# Minibinder variants against ScpB

The target is the SMC-Scp complex subunit ScpB from Candidatus Lokiarchaeota.

Target sequence: MNELSILMHLLSRRVNKYQLGATEEEICGLLNISGKYQAGLFNQLLINLSKHIEILGLNIRFNPIDDHWYISYESEISNIVKANPFENKPRLAASLFSIVISCISNFGATSVSEIAKLRKKKGILSDLRELENQGYINLDRDSGEISLTPLIGYELDINQLLTNLALKMKDED

Starting binder sequence: NNLLEEAKDNPLLYLYAKQLYADAEAEAIDKIAERQEEEGVELTAEEVQEIVEEEYREAEEQLRTLQSKAFKVVARQ

The predicted pose of the binder on its target:
């Protein structure tokens, strides 16, 4: 119970404006879990908590951009209560999607030139500035390097996106 | 639209596919108008359809590029 209470607190907290939860390392440090069996013990603790909160419509989730574990509503409930920030801005959504896939495929970073190539359209810089202003990306204007902030990883199931997109690759021919 | 049906389960992918079709349609309209101006006559329905189909093929190529990137990520996991 003490371990589950501490885990519940860590996974349900807001760390800052853009981030929730905690990393495995932080959680394990606070629970004094270490050594070669750390990953297995950590996973068991997540499974135990998940069983206790599932009936409340709560899921444990993972953001691969900042490596944070956190608690949110079940996917169906989250979709109902979560506003789509790009509902009337499909051009921004398309640019952000290209950035997400490109950054993850390139170990965390992409470039203005690569995104312009993927989108094959003029005016990509205005999209990038708006995405930076909304807090989704970091743009280094000197180098043209683009990286993601953690924000999109809390608003979109990135691993599900990658899996769905990769599976459709099998049917291309 | 096959791309839109495939993207229903992911809001960002759906918006991406929607924008790809919109871009393709806008480009086709521009190319049709440009060719009609150069030739001084209206294009036939067959000529219009050819231009539209080519733009859709190019949009699908863009999606396949992103699919290839996603596949490489999944495969290395």
């Amino acid at each position: 119970m003490n371990e589950l209470s501490i885990l519940m607190h860590l996974l349900s907290r807001r760390v800052n404006k853009y981030q929730l939860g905690a990393t495995e390392e932080e959680i394990c440090g606070l629970l004094n879990i270490s050594g070669k069996y750390q990953a297995g013990l950590f996973n068991q603790l997540l499974i135990n908590l998940s069983k206790h909160i599932e009936i409340l419509g709560l899921n444990i989730r993972f953001n691969p951009i900042d490596d944070h574990w956190y608690i949110s509503y079940e996917s169906e409930i989250s979709n109902i209560v979560k506003a789509n920030p790009f509902e009337n801005k499909p051009r921004l959504a398309a640019s952000l999607f290209s950035i997400v896939i490109s950054c993850i495929s390139n170990f965390g970073a992409t470039s203005v030139s690569e995104i312009a190539k993927l989108r094959k359209k003029k005016g990509i810089l205005s999209d990038l500035r708006e995405l930076e202003n909304q807090g989704y990306i970091n743009l280094d204007r000197d180098s043209g390097e683009i990286s993601l902030t953690p924000l999109i990883g809390y608003e979109l199931d990135i691993n599900q996106l990658l899996t769905n997109l990769a599976l459709k690759m099998k049917d291309e021919d | 639209n096959n791309l839109l049906e495939e993207a229903k389960d992911n809001p960002l992918l759906y918006l991406y596919a929607k924008q790809l079709y919109a871009d393709a349609e806008a480009e086709a309209i521009d190319k049709i108008a440009e060719r009609q101006e150069e030739e001084g006559v209206e294009l036939t329905a067959e000529e219009v359809q050819e231009i539209v189909e080519e733009e859709y093929r190019e949009a699908e190529e863009q999606l396949r590029t992103l699919q290839s990137k996603a596949f490489k990520v999944v495969a290395r996991q």

All structures and binding effects described here, however plausible, are computed rather than measured.

## Trial 1: Asp23Asn and Arg76Tyr

True or false: the Asp23Asn, Arg76Tyr variant binds about as well as its parent, the starting design? False; it is predicted to bind far worse.

In the parent, Asp23 forms a salt bridge with target Arg119, while Arg76 hydrogen-bonds to the target backbone at Ile104 and Ser105. The variant cannot be placed reliably on ScpB. Either replacement could be responsible, and neither is kept.

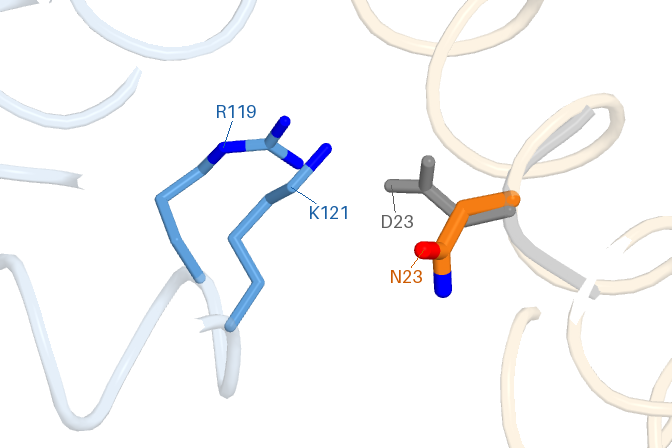
Asp23Asn overlaid on the parent's pose, with the old side chain gray, the new one orange, and target Arg119 and Lys121 blue. Dashes in these pictures mark polar contacts in a single prediction; the text goes by what most predictions agree on, which may be fewer bonds.

## Trial 2: Asp23Lys

Would Asp23Lys hurt how this binder sticks to the target? Yes, it is predicted to hurt badly.

Again, no dependable binding arrangement emerges. Lysine puts a positive charge where the binder's aspartate pairs with target Arg119, probably turning attraction into repulsion. The parent stays.

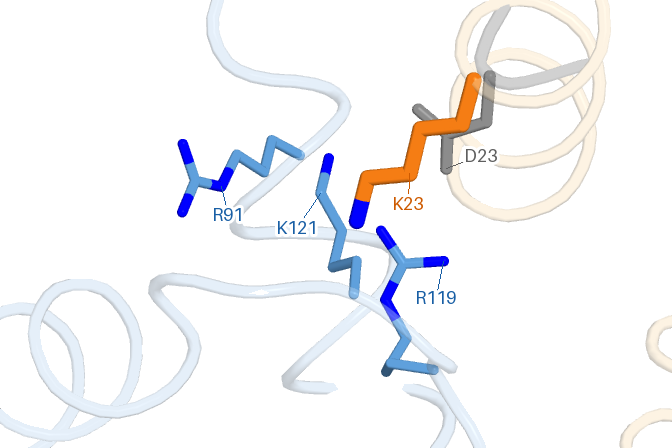
Asp23Lys overlaid on the parent's pose beside target Arg91, Arg119 and Lys121.

## Trial 3: Leu13Gln, Leu15Phe and Lys69Met

If the binder carried Leu13Gln, Leu15Phe and Lys69Met, would binding get stronger? Yes, predicted binding improves, and this variant becomes the parent.

On binder helix 2, position 13 moves from target Phe97 to Leu165, and position 15 trades target Phe86, Pro90 and Ala93 for Asn84 and Phe97. On helix 3, position 69 loses its salt bridge to target Glu114 and its contact with Leu118, keeps Ile101 and Ser105, and adds Ser102. Uncharged methionine may suit the surface around Ile101, but no single replacement can take the credit.

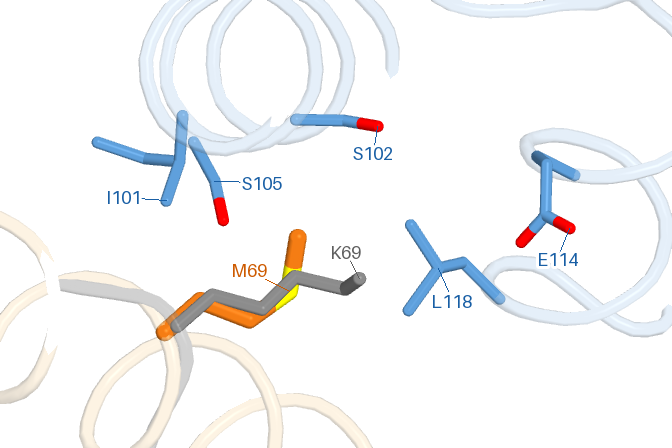
Lys69Met with target Ile101, Ser102, Ser105, Glu114 and Leu118.

## Trial 4: Leu63Phe

True or false: the Leu63Phe variant and the parent bind about equally? False; the variant is expected to bind worse.

Binder Leu63, on helix 3, only grazes target Leu165, whereas phenylalanine rests against it. The added contact does not explain the loss. The parent keeps leucine.

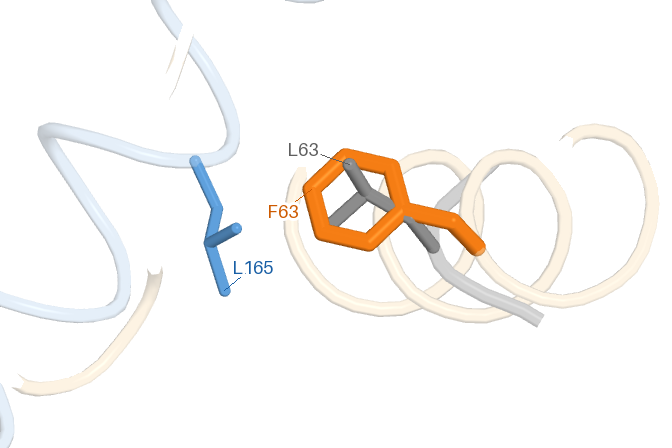
Leu63Phe beside target Leu165.

## Trial 5: Gln13Asp

Would Gln13Asp hurt binding? No, it is predicted to have no real effect.

Binder Gln13 lies against target Leu165, while aspartate meets Asn164 and Lys168 instead. Elsewhere, binder Glu27 reaches target Lys121, and binder Gln62 hydrogen-bonds to the backbone of target Arg119. These exchanges bring no apparent net benefit, and Gln13 stays.

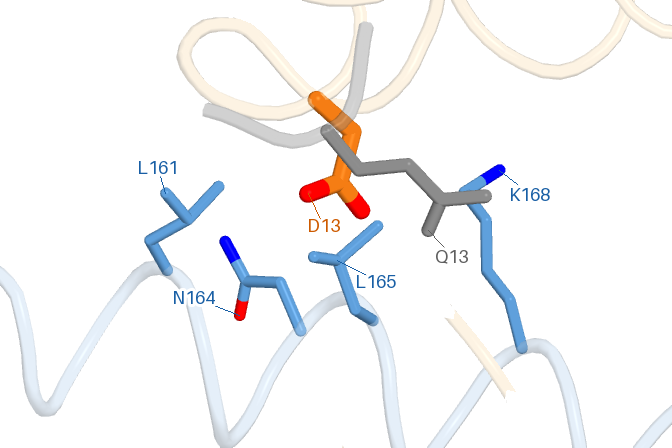
Gln13Asp with target Leu161, Asn164, Leu165 and Lys168.

## Trial 6: Gln19His, Ala70Leu and Val74Leu

Would Gln19His, Ala70Leu and Val74Leu together strengthen binding? No, modelled binding weakens instead.

On binder helix 2, His19 retains glutamine's contacts with target Pro90 and Ala93. On helix 3, both new leucines lose target Leu162: position 70 adds target Ile101, and position 74 adds target Leu165 and Met169. The binder shifts, and its Gln67 leaves target Leu165 and Met169. Bulkier side chains may prevent helix 3 from seating closely, though their effect is not isolated. The parent stays.

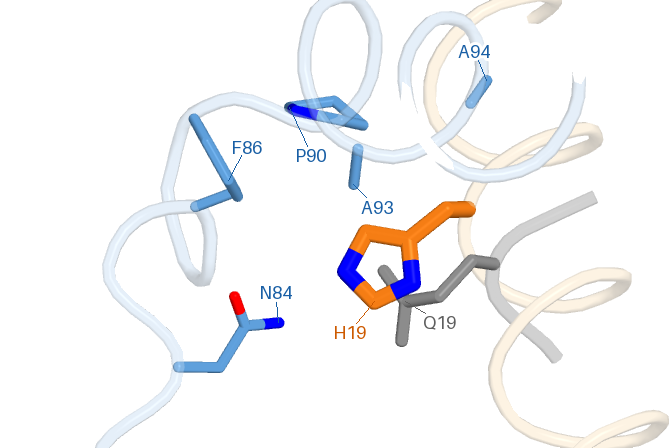
Gln19His with target Asn84, Phe86, Pro90, Ala93 and Ala94.

## Trial 7: Leu63Phe and Ser68Ala

True or false: a variant with Leu63Phe and Ser68Ala binds about as well as the parent? False; its predicted binding is worse.

Binder Phe63 again meets target Leu165, and binder Gln67 gains a hydrogen bond to that residue's backbone. Position 68 only brushes target Met169 as either serine or alanine. The outcome resembles that of Leu63Phe alone, suggesting that alanine offers no rescue. Neither is kept.

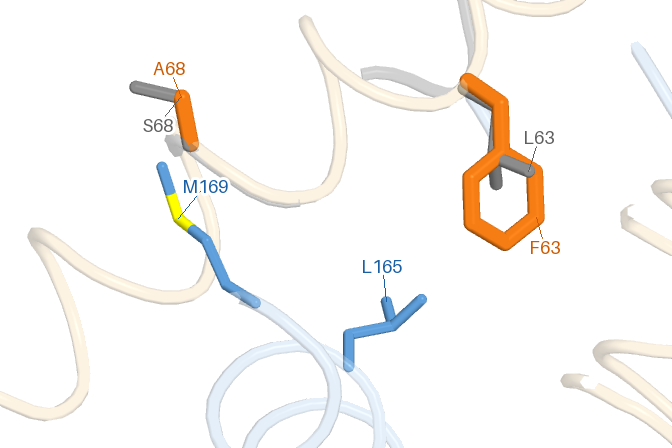
Leu63Phe and Ser68Ala with target Leu165 and Met169.

## Trial 8: Leu20Lys

Would Leu20Lys loosen the binder's hold? Yes, it is predicted to.

Binder Leu20, on helix 2, makes only glancing contact with target Ala94 and Arg119. Lysine brings a positive charge close to that arginine, so repulsion is the likely cost, even from a marginal position. Leucine stays.

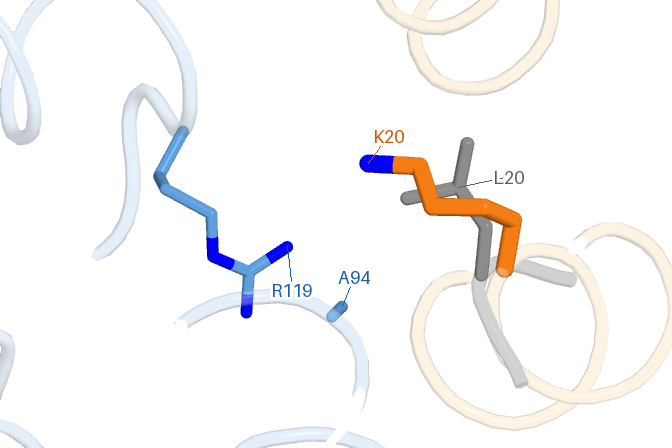
Leu20Lys with target Ala94 and Arg119.

## Trial 9: Phe15Ala

If the binder carried Phe15Ala, would binding get stronger? No, it is expected to stay about the same.

The binder's phenylalanine touches target Asn84 and Phe97, whereas alanine touches Pro90. The ring seems dispensable here, but with no clear gain the parent is unchanged.

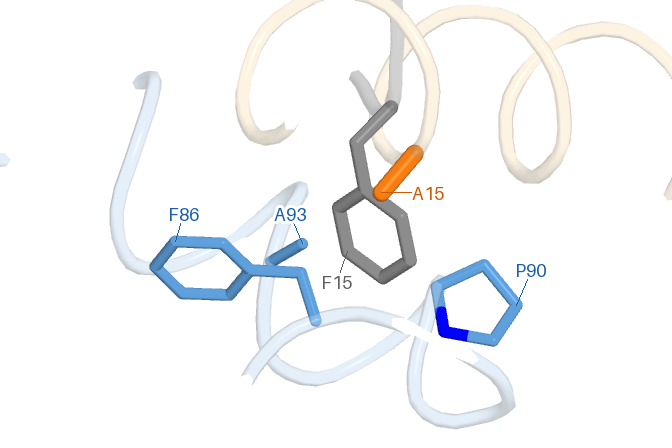
Phe15Ala, with the parent overlaid on the variant's pose, beside target Phe86, Pro90 and Ala93.

## Trial 10: Glu55Asp

True or false: the Glu55Asp variant and the parent bind about equally? True, according to the prediction.

Binder Glu55, on helix 3, scarcely reaches target Lys121, and the shorter aspartate has no consistent partner. Binder Asp23 also stops resting against that lysine. Keeping the charge at a peripheral position probably makes the change easy to tolerate. The parent retains Glu55.

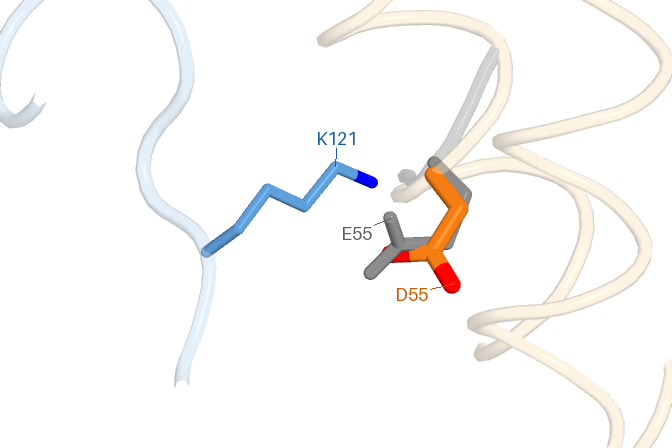
Glu55Asp with target Lys121.

## Trial 11: Pro11Ala, Leu20Lys and Met69Glu

Would Pro11Ala, Leu20Lys and Met69Glu hurt binding? Yes, the predicted loss is large.

The variant has no trustworthy modelled placement. In the parent, Pro11 on helix 2 lacks a lasting target contact, while Met69 lies against target Ile101, Ser102 and Ser105. Leu20Lys is already unfavorable alone, and glutamate may compound it by placing a negative charge near the target's nonpolar Ile101 and acidic Glu114. Losing proline could also matter. All are dropped.

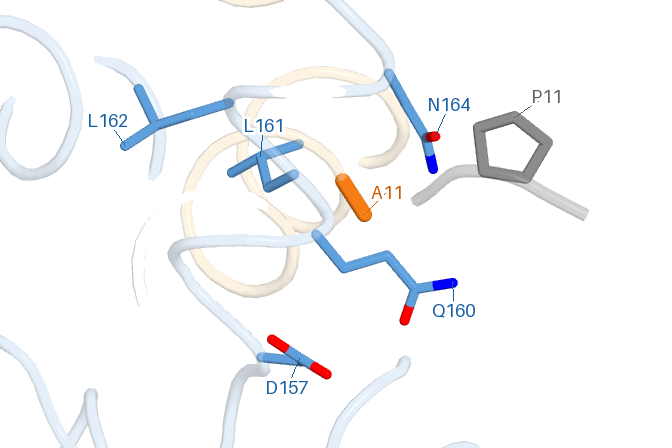
Pro11Ala overlaid on the parent's pose near target Asp157, Gln160, Leu161, Leu162 and Asn164.

## Trial 12: Lys8Leu, Gln62Val and Phe71Leu

With Lys8Leu, Gln62Val and Phe71Leu, would the binder hold more tightly? No, computed binding weakens.

Binder position 8, in a loop, has no regular target partner before or after, and position 71 on helix 3 keeps touching target Ala166. On the same helix, Val62 contacts target Leu118 and Lys120 but cannot make glutamine's hydrogen bond to Arg119. Binder Asp23 also loses its salt bridge to target Lys121. These polar losses are a plausible, unproven cause. The parent stays.

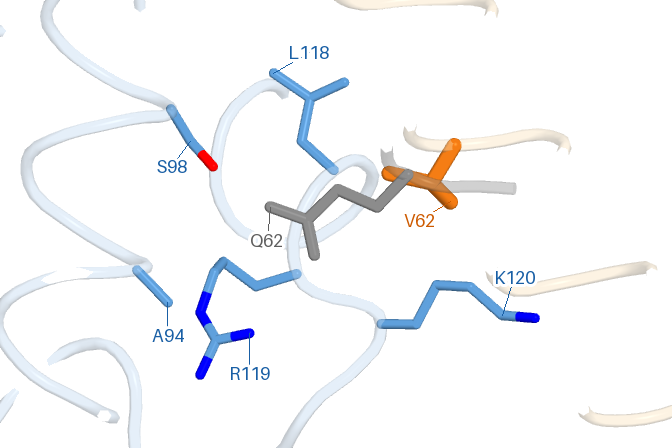
Gln62Val with target Ala94, Ser98, Leu118, Arg119 and Lys120.

## Trial 13: Gln67Phe

True or false: Gln67Phe leaves binding about equal to the parent's? False; the variant is predicted to bind worse.

Binder Gln67, on helix 3, contacts target Leu165, Lys168 and Met169. Phenylalanine keeps the nonpolar partners but loses the lysine. A flexible polar side chain may fit this mixed surface better, and glutamine stays.

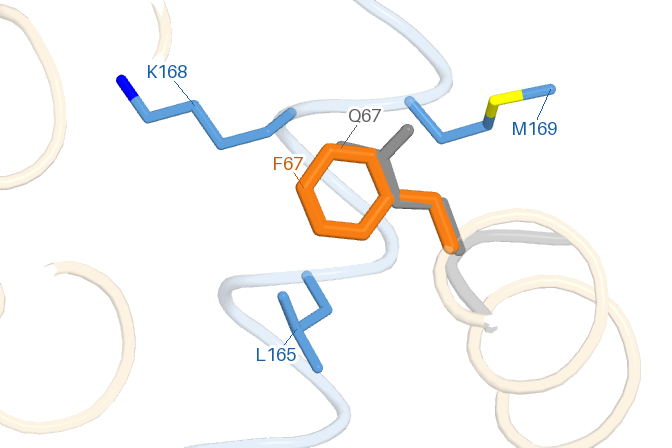
Gln67Phe with target Leu165, Lys168 and Met169.

## Trial 14: Tyr16Ile, Asp23Lys and Phe71Met

Would Tyr16Ile, Asp23Lys and Phe71Met hurt binding? Yes, they are predicted to hurt severely.

In the parent, Tyr16 touches target Ala94 and Phe97 and hydrogen-bonds to Ser98. Binder Asp23 forms salt bridges with target Arg119 and Lys121, and binder Phe71 meets target Ala166. The variant's placement is too uncertain to assign new contacts. Asp23Lys could be enough to explain the loss, given its effect on the starting design, so the others cannot be judged. None is kept.

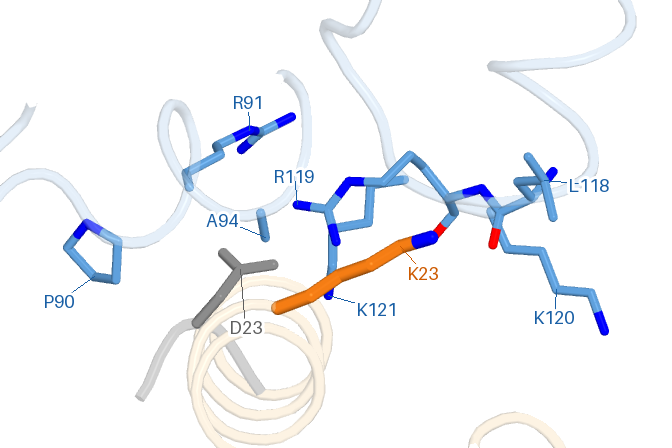
Asp23Lys overlaid on the parent's pose near target Pro90, Arg91, Arg119, Lys120 and Lys121.

## Trial 15: Phe15Leu and Leu63Phe

If the binder carried Phe15Leu and Leu63Phe, would binding get stronger? Yes, it is predicted to, and this variant becomes the parent.

Binder position 15 exchanges target Asn84 and Phe97 for Ala93, and binder Phe63 settles against target Leu165. Binder Gln62 and Gln67 gain hydrogen bonds to the target backbone at Leu118 and Leu165, respectively. Meanwhile, binder Asp23 loses target Lys121, and binder Ala70 loses target Leu162.

This variant differs from the one in trial 4 only at position 15, so leucine there makes the difference when Phe63 is present. Whether Phe63 itself helps remains unknown.

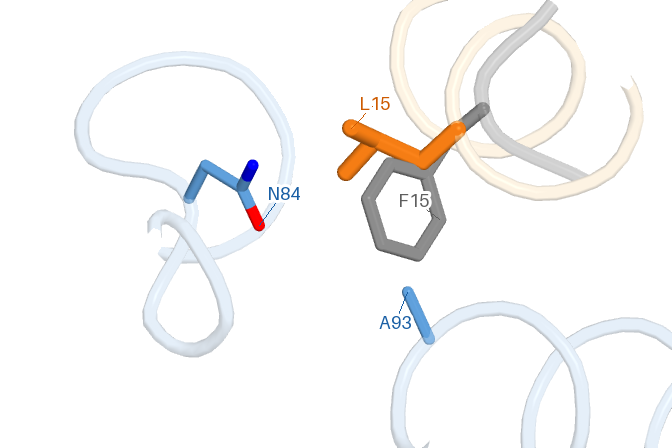
Phe15Leu, with the earlier binder overlaid on the variant's pose, beside target Asn84 and Ala93.

## Trial 16: Ala70Ser

True or false: the Ala70Ser variant and the parent bind about equally? False; predicted binding is far worse.

Serine keeps alanine's contact with target Leu165 and adds Ile101. However, binder Gln62 and Gln67 lose their hydrogen bonds to the target backbone, and binder Phe63 leaves target Leu165. Burying a hydroxyl among nonpolar side chains probably costs energy and disturbs the fit of helix 3. Alanine stays.

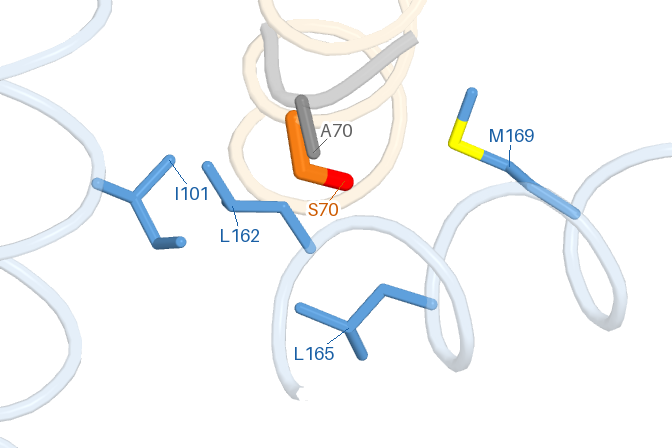
Ala70Ser with target Ile101, Leu162, Leu165 and Met169.

## Trial 17: Tyr16Met

Would Tyr16Met hurt binding? No, it is actually expected to help, and it is carried forward.

On binder helix 2, tyrosine contacts target Ala94 and Phe97, whereas methionine spans Phe97 and Leu165. The binder shifts: its Leu12 trades target Ala93 and Phe97 for Asp157 and Gln160, and its Gln13 moves from target Phe97 to Leu165. Flexible methionine may fit between these hydrophobic surfaces more easily than a rigid ring.

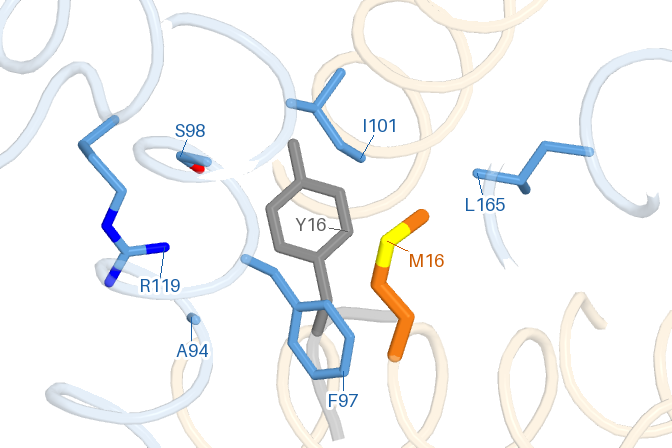
Tyr16Met with target Ala94, Phe97, Ser98, Ile101, Arg119 and Leu165.

## The resulting design

The best design is the trial 17 variant, predicted to bind far better than the start. It differs from the start by Leu13Gln, Tyr16Met, Leu63Phe and Lys69Met, and its interface is modelled with confidence.

Final binder sequence: NNLLEEAKDNPLQYLMAKQLYADAEAEAIDKIAERQEEEGVELTAEEVQEIVEEEYREAEEQFRTLQSMAFKVVARQ

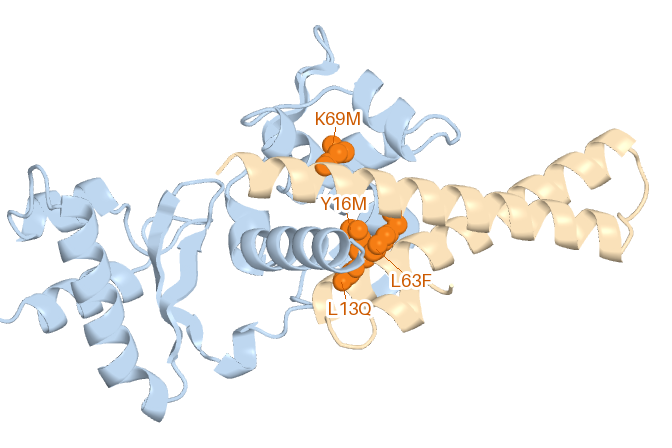
The whole complex, with ScpB pale blue, the binder pale orange, and side chains that differ from the start as orange spheres.

## What ScpB wants from a binder

The predictions favor a largely nonpolar face on binder helices 2 and 3, covering target Phe97, Ile101, Leu162 and Leu165. On the binder, methionine outperforms tyrosine at 16, leucine outperforms phenylalanine at 15 alongside Phe63, and alanine is strongly preferred to serine at 70. Binder Met69, Phe71 and Val74 extend this face, and Arg76 hydrogen-bonds to the target backbone, although none of these is tested alone.

Around that core, the predictions favor acidic Asp23 on the binder facing target Arg119 and Lys121, glutamine at binder position 67, and, less certainly, a hydrogen-bonding glutamine at 62. Binder positions 13 and 55 tolerate aspartate.

They disfavor positive charge at binder positions 20 and 23, a hydroxyl at 70, an aromatic ring at 67, and possibly extra bulk at 70 and 74 or negative charge at 69.